Q: The target is a GAF domain-containing protein from Flavobacteriales.

Target sequence: MLQEAKHQEIQLKAIQIIDKNLSMREKQKAICTLLRSEIRHYDWVGFYMKDAEKDELVLGQFEGEPTGHKRIPFGKGICGEGAIQKRTINVSDVSAVDNYIACSIETKSELVVPIMDGDRFIGQIDVDSHTPSAFNIRDERLLEAICKRLAEYY

Starting minibinder: QRAADLLSEEYEAFLRRAYEEYNRELARFRRRVRRALRRGGGSGDRSRRRRARAVRAFRRRYARRMRREMDAERRRLRRQ

Folding the sequences together gives this model.
């Protein structure tokens, strides 16, 4: 009962942030803060944006423990694979993924959702959890709605 | 913003090196596990689950050590 209603409420709050007259950096940061504060098992939330010239992801705004991975080549790890596939990737157990690059020693599951303008890949939101199998379809829909709205401001 | 910015840069460099080493060790461990389990039935679901279990155990052991190293580095940087 509360899970569906809660995700819908969070989505409404996120859309309100995106629609404000804020810089993209401010929107990203506020979204990371919102998601971390509202969903306990969202242990790290961040944006990785496509570099203007290279096939690399560049770390944008985030909330959670600092990471040493400020740049991620396309095809490397779950995030890099997301940039290649350009669709939602929901990994219930990162230990089962051979292409996994550990950005945090505590991560057990990961959800990556692209920000797309038509066929153009702009970037992605990356959510890590210390809980195995932390993400279901409601999480996917929430992040997909956020990314779809963000794309409209690019 | 003061010394915190400089400590952040040093800490980020430490994390980069620590995670590079971790990912190298993880890759080596995965190769060892794949070799050890190849005789037991190849790439079926059972083999996949066994590999994942072994990797999870490796990550847990490594995580305890790495957390201690991260905490120690933060303390060292704060003393400067």
């Amino acid at each position: 009962m509360l899970q569906e209603a809660k995700h819908q409420e969070i989505q409404l709050k996120a859309i309100q942030i995106i629609d404000k007259n804020l810089s993209m950096r401010e929107k990203q940061k506020a979204i990371c803060t919102l998601l971390r504060s509202e969903i306990r098992h969202y242990d790290w939330v961040g944006f990785y944006m496509k570099d203007a010239e290279k096939d690399e992801l560049v770390l944008g705004q985030f909330e959670g423990e600092p990471t040493g991975h400020k740049r991620i080549p396309f095809g490397k790890g779950i995030c890099g694979e997301g940039a290649i596939q350009k669709r939602t990737i929901n990994v219930s157990d990162v230990s089962a993924v051979d292409n996994y690059i550990a950005c945090s020693i505590e991560t057990k599951s990961e959800l990556v959702v692209p920000i797309m303008d038509g066929d153009r890949f702009i970037g992605q939101i990356d959510v890590d959890s210390h809980t195995p199998s932390a993400f279901n379809i409601r999480d996917e829909r929430l992040l997909e709605a956020i990314c779809k709205r963000l794309a409209e401001y690019y | 913003q003061r010394a915190a910015d400089l400590l952040s840069e040093e800490y980020e460099a430490f994390l980069r090196r620590a995670y590079e080493e971790y990912n190298r060790e993880l890759a080596r461990f995965r190769r060892r596990v794949r070799r050890a389990l190849r005789r037991g039935g190849g790439s079926g679901d059972r083999s996949r689950r066994r590999r994942a279990r072994a990797v999870r155990a490796f990550r847990r052991r490594y995580a305890r050590r790495m957390r201690r190293e991260m905490d120690a580095e933060r303390r060292r940087l704060r003393r400067q």

A: All structures and effects described here are computed, with a model's assessment of the interface standing in for measurement.

Q: Does mutating the binder's Arg67 to Ser weaken binding?

A: Yes, it is predicted to. Arg67, on the binder's second helix, forms a salt bridge with Glu106 in a target loop. Serine is short and uncharged, so it probably cannot replace that pairing. The variant has no reliable modelled placement, and the starting design stays the best so far.

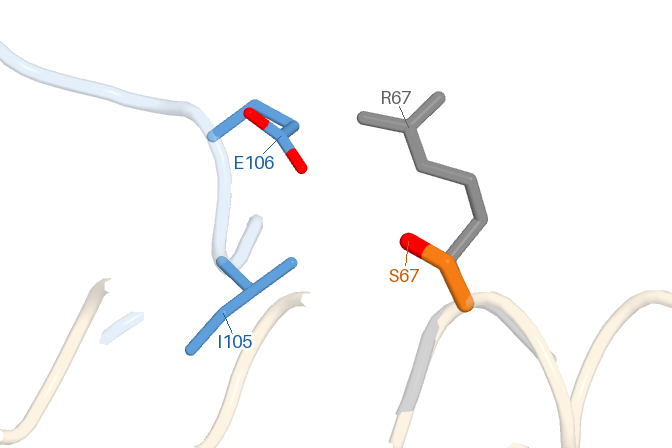
Arg67 to Ser near target Ile105 and Glu106, with the old side chain gray, the new one orange and target residues blue. Only one of the repeated predictions is pictured each time, with dashes for its possible hydrogen bonds; only those that persist from model to model count as bonds in the text.

Q: How does Arg16 to Leu, on the binder's first helix, look for binding?

A: Unremarkable, with predicted binding about the same. Arginine only grazes the target's Gly68, whereas leucine rests against both Gly68 and His69. The added contact brings no clear gain, and the mutation is not kept.

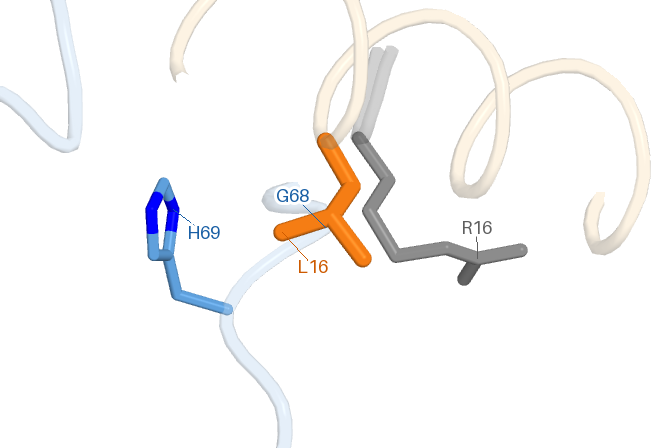
Arg16 to Leu beside target Gly68 and His69.

Q: True or false: the Ser8 to Glu variant binds less tightly than the best design so far.

A: False; modelled binding is roughly equal. At this spot near the start of the first helix, neither serine nor glutamate makes lasting contact with the target, so the new charge seems to have no partner. Ser8 stays.

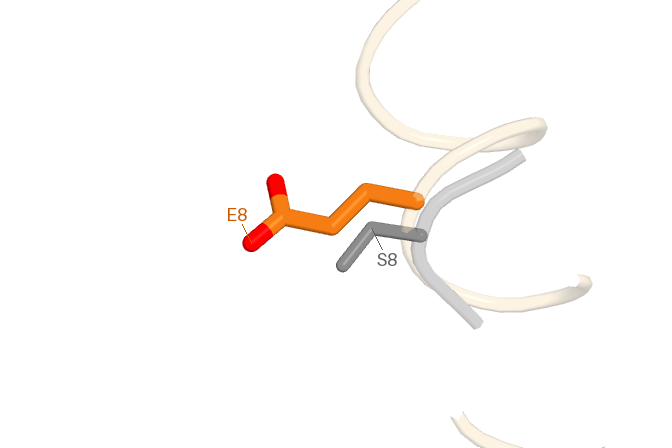
Ser8 to Glu, with no target residue near enough to be drawn.

Q: What would you expect from changing the binder's Arg56 to Gln?

A: Expect weaker binding, likely. Arg56, on the second helix, makes a salt bridge with the target's Asp93 and lies against its Ser95. Glutamine can form hydrogen bonds but lacks the positive charge, which may be why the model cannot settle on a bound arrangement. Arg56 is retained.

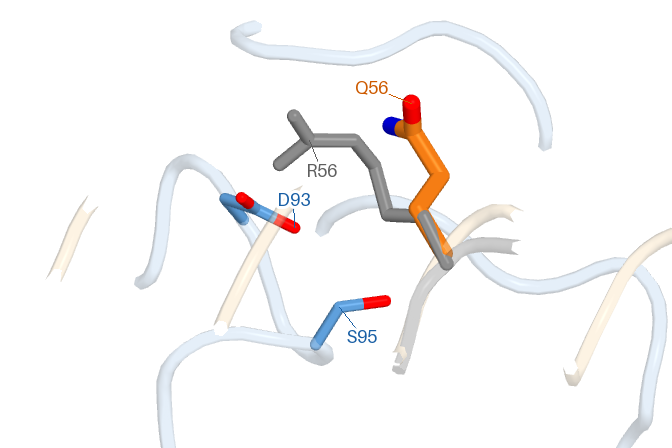
Arg56 to Gln near target Asp93 and Ser95.

Q: Is a variant with both Arg16 to Tyr and Arg30 to Asn a weaker or stronger partner?

A: Apparently neither, according to the prediction. Tyr16 leans on the target's Gly68. Farther along the first helix, Asn30 gives up the arginine's hydrogen bonds to the backbone of target Ser95 and Val97, and its contact with Asp98. Meanwhile the binder's Arg34 and Arg51 gain salt bridges with Asp98, which may make up the loss. Neither mutation is carried forward.

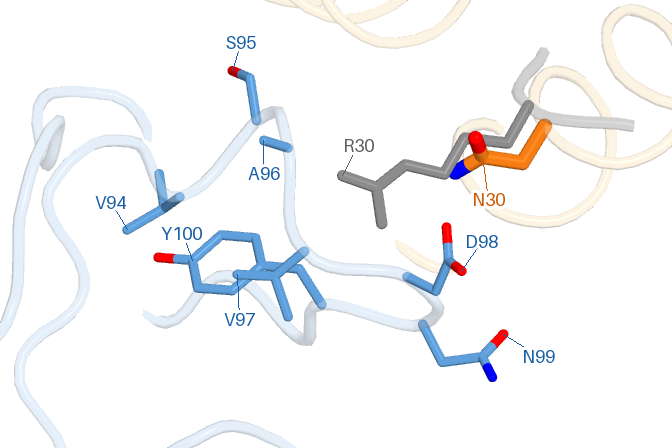
Arg30 to Asn beside the target stretch from Val94 to Tyr100.

Q: Does the binder's Tyr19 to Gly weaken binding?

A: Yes, the model says it does. Tyr19, on the first helix, nestles against the target's His69, Ala102, Cys103, Ser104 and Ile105, and hydrogen bonds to the backbone of Ile105. Glycine has no side chain to fill that space and also tends to destabilize helices. The variant's position on the target becomes uncertain, and Tyr19 stays.

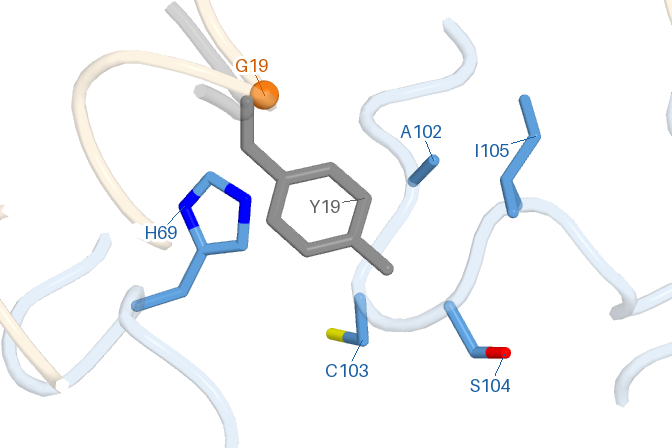
Tyr19 to Gly among target His69, Ala102, Cys103, Ser104 and Ile105.

Q: How do Ala63 to Val and Arg67 to Gln look together?

A: Poor; predicted binding deteriorates, and no dependable complex emerges. On the second helix, Ala63 sits against the target's Ile105, where a branched valine might crowd it. Glutamine at 67 removes the charge that pairs with target Glu106. That fits the serine result, but this step cannot separate the two mutations. Both are dropped.

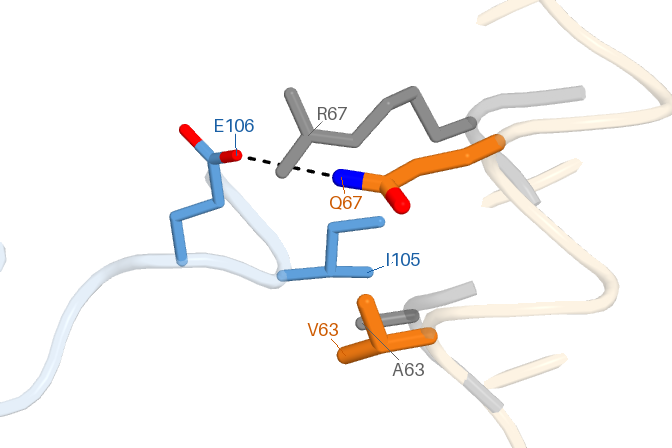
Ala63 to Val and Arg67 to Gln near target Ile105 and Glu106.

Q: True or false: combining Tyr19 to Asn with Arg56 to Gln gives looser binding than the best design so far.

A: True, it is predicted to bind far less tightly. The pair removes both the ring that lies against target residues 102 to 105 and the charge that pairs with target Asp93, and the model finds no convincing fit. Arg56 to Gln alone costs less, suggesting that the small, polar asparagine adds to the damage. Neither is kept.

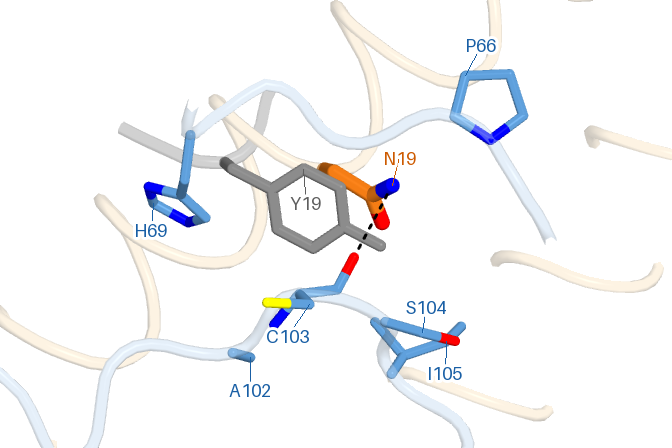
Tyr19 to Asn near target Pro66, His69 and Ala102 through Ile105.

Q: What would you expect from Ala63 to Met with Arg74 to Leu?

A: Expect weaker binding, probably. Both sit on the second helix, where Arg74 has no regular target contact and Ala63 meets the target's Ile105. Methionine may be too large for that gap, though the bound geometry is too uncertain to show it and the change at 74 could contribute. The design stays as it is.

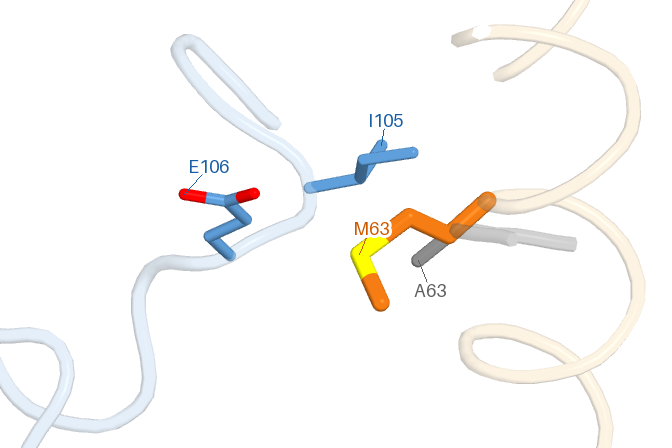
Ala63 to Met near target Ile105 and Glu106.

Q: Is the Arg34 to Glu variant a weaker or stronger partner?

A: Neither, it appears from the model. Arg34, on the first helix, only brushes the target's Asp98, and glutamate makes no consistent contact. This position seems peripheral enough to tolerate a charge reversal. The mutation is not adopted.

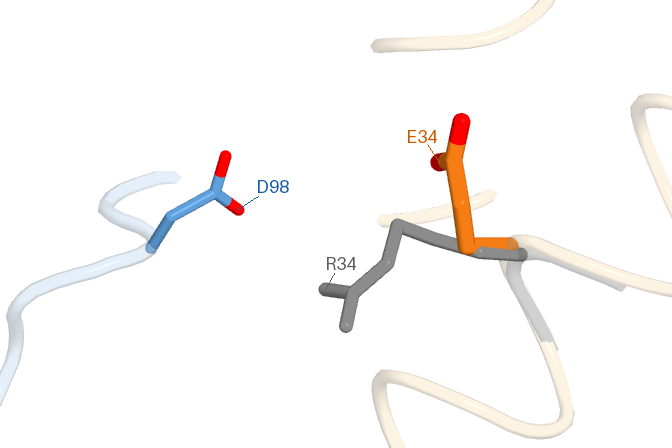
Arg34 to Glu near target Asp98.

Q: Does the binder's Val55 to His weaken binding?

A: Yes, in the prediction it does. Val55, on the second helix, rests against Ser95 in a short helix of the target. The larger, more polar histidine may not fit there, but without a trustworthy bound structure that remains an inference. Val55 stays.

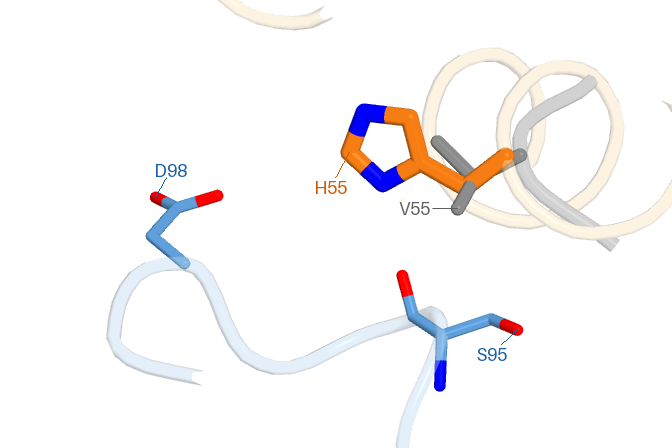
Val55 to His near target Ser95 and Asp98.

Q: How does Tyr19 to Leu with Arg74 to Glu look for binding?

A: Poor; computed binding falls, and the binder's placement is unclear. Leucine is hydrophobic but lacks tyrosine's broad ring and the hydroxyl that can bond to the backbone of target Ile105. Since Arg74 has no stable target contact, position 19 is the likelier cause, although it is not isolated here. Both mutations are discarded.

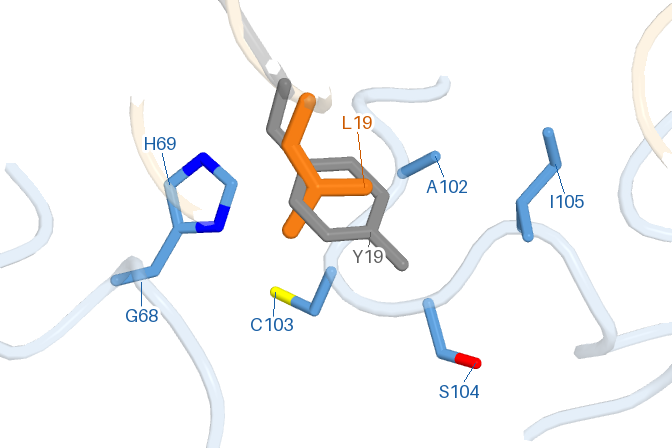
Tyr19 to Leu near target Gly68, His69 and Ala102 through Ile105.

Q: True or false: the Ala3 to Ser variant binds less tightly than the best design so far.

A: False; predicted binding is about level. Position 3 lies at the tip of the first helix, and neither residue engages the target. The starting design remains the best so far.

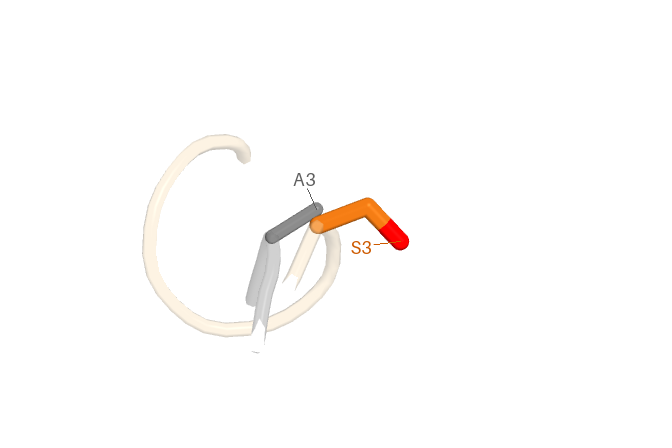
Ala3 to Ser, with no target residue within drawing range.

Q: What would you expect from the binder's Ser8 to Leu?

A: Expect stronger binding, probably. Leucine reaches the target's Pro66, which neither serine nor glutamate holds on to, and a nonpolar side chain plausibly suits the proline ring. Elsewhere, the binder's Arg59 gains a hydrogen bond to the backbone of target Ile105, while its Met66 loses contact with that residue. The Leu8 variant becomes the best design so far.

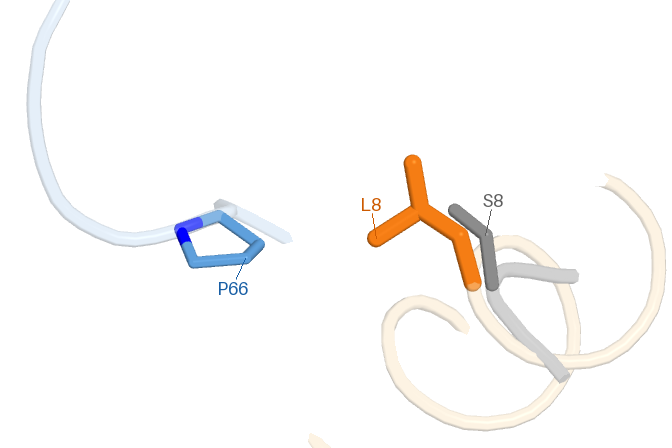
Ser8 to Leu beside target Pro66.

Q: Does adding Leu26 to Arg make that design a weaker or stronger partner?

A: Much stronger, the prediction suggests. Leu26, on the first helix, has no persistent target contact. Arginine hydrogen bonds to the backbone of the target's Val94 and Val97 and lies along its Tyr100. Its length and hydrogen bond donors likely let it reach backbone oxygens that leucine cannot use.

Nearby contacts shift too. The binder's Arg30 loses its bond to target Val97, and its Arg59 loses one to target Ser104 while settling against Ile105 and nearing the like-charged Lys108. Arg26 joins Leu8 in the best design so far.

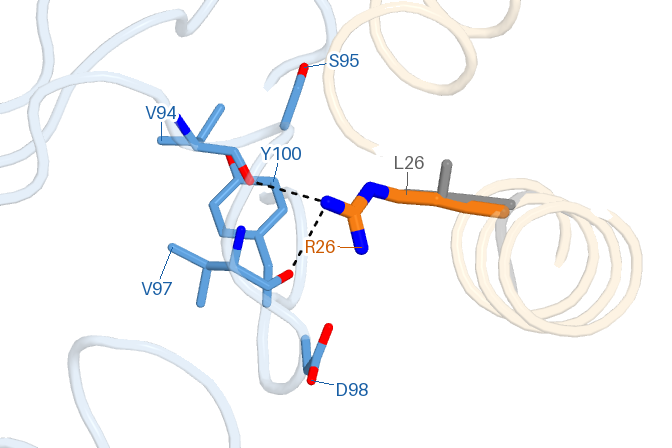
Leu26 to Arg among target Val94, Ser95, Val97, Asp98 and Tyr100.

Q: Do Arg16 to Leu and Met66 to Ile together weaken binding?

A: No, they are predicted to strengthen it. Arg16 now contacts the target's Gly68, and leucine extends that contact to His69. On the second helix, Met66 is back against target Ile105, and isoleucine keeps that hydrophobic contact. The binder's Glu12 also gains contact with target Thr67, while its Tyr19 loses touch with His69.

Leu16 alone was neutral in the starting design, but the background has changed, so neither mutation can be given the credit. Both are carried forward.

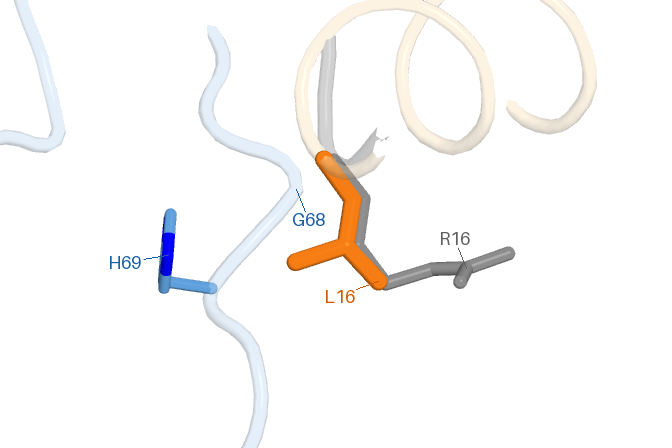
Arg16 to Leu next to target Gly68 and His69.

Q: How does Glu12 to Gln with Tyr62 to Lys look for binding?

A: Unremarkable, with modelled binding essentially unchanged. Glu12, on the first helix, touches the target's Thr67 and forms a salt bridge with its Lys70. Glutamine loses the bridge but stays against Lys70 and hydrogen bonds to the Thr67 backbone, perhaps a fair trade. The binder's Leu15 also picks up contact with Thr67. Position 62, on the second helix, stays clear of the target either way. Neither mutation is kept.

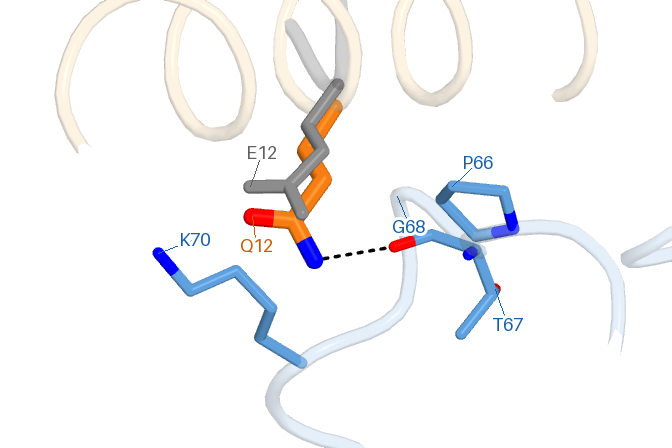
Glu12 to Gln near target Pro66, Thr67, Gly68 and Lys70.

Q: True or false: a variant with Tyr11 to Ile and Tyr19 to Ser binds less tightly than the best design so far.

A: True, its predicted binding is far weaker. Tyr11, on the first helix, rests on the target's Pro66, and isoleucine loses that contact. Ser19 hydrogen bonds to target His69 but gives up tyrosine's contacts with Ala102 through Ile105, including the backbone bond. A new salt bridge from binder Arg59 to target Glu106 evidently does not compensate. Either lost ring could contribute, and both mutations are rejected.

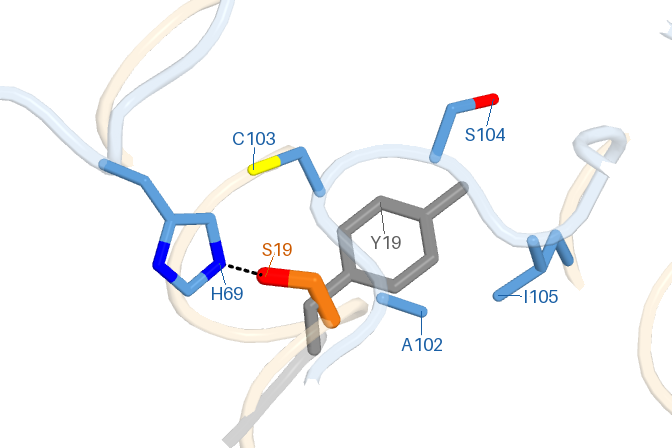
Tyr19 to Ser near target His69 and Ala102 through Ile105.

Q: Which design is best overall?

A: The one carrying Ser8 to Leu, Arg16 to Leu, Leu26 to Arg and Met66 to Ile. It is predicted to bind far better than the start, with a confidently modelled interface.

Final sequence: QRAADLLLEEYEAFLLRAYEEYNRERARFRRRVRRALRRGGGSGDRSRRRRARAVRAFRRRYARRIRREMDAERRRLRRQ

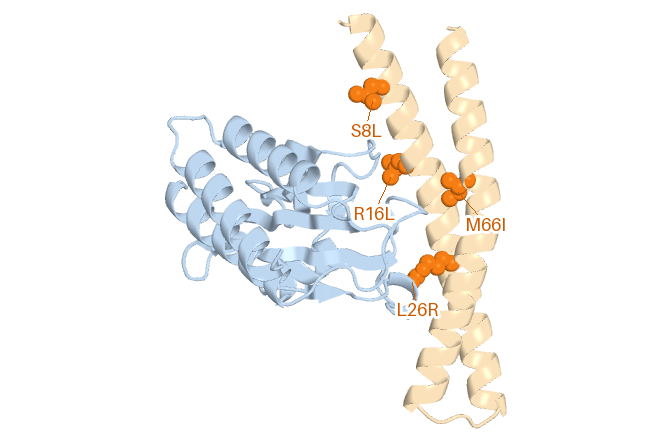
The whole final complex, with the target pale blue, the binder pale orange and side chains that differ from the start as orange spheres.

Q: What does this target want from a binder?

A: The predictions favor tyrosine at binder position 19, covering target Ala102 through Ile105 and bonding to the backbone, with the binder's Tyr22 and Asn23 alongside. They favor arginine at 26 for the backbone of target Val94 and Val97, and at 56 and 67 for salt bridges with target Asp93 and Glu106.

Nonpolar surface appears to suit the target's Pro66, met by binder Leu8, Tyr11 and Leu15, and its Ile105, met by binder Ala63 and Ile66. Binder Leu16 covers target Gly68 and His69, though its own benefit is unproven. Compact side chains look safest at binder positions 55 and 63, with the evidence at 63 coming only from paired mutations.

The predictions argue against replacing Tyr19, removing the charge at 56 or 67, or adding bulk at 55 or 63. The changes tried at binder positions 3, 12, 30, 34 and 62 appear tolerated but offer no predicted gain.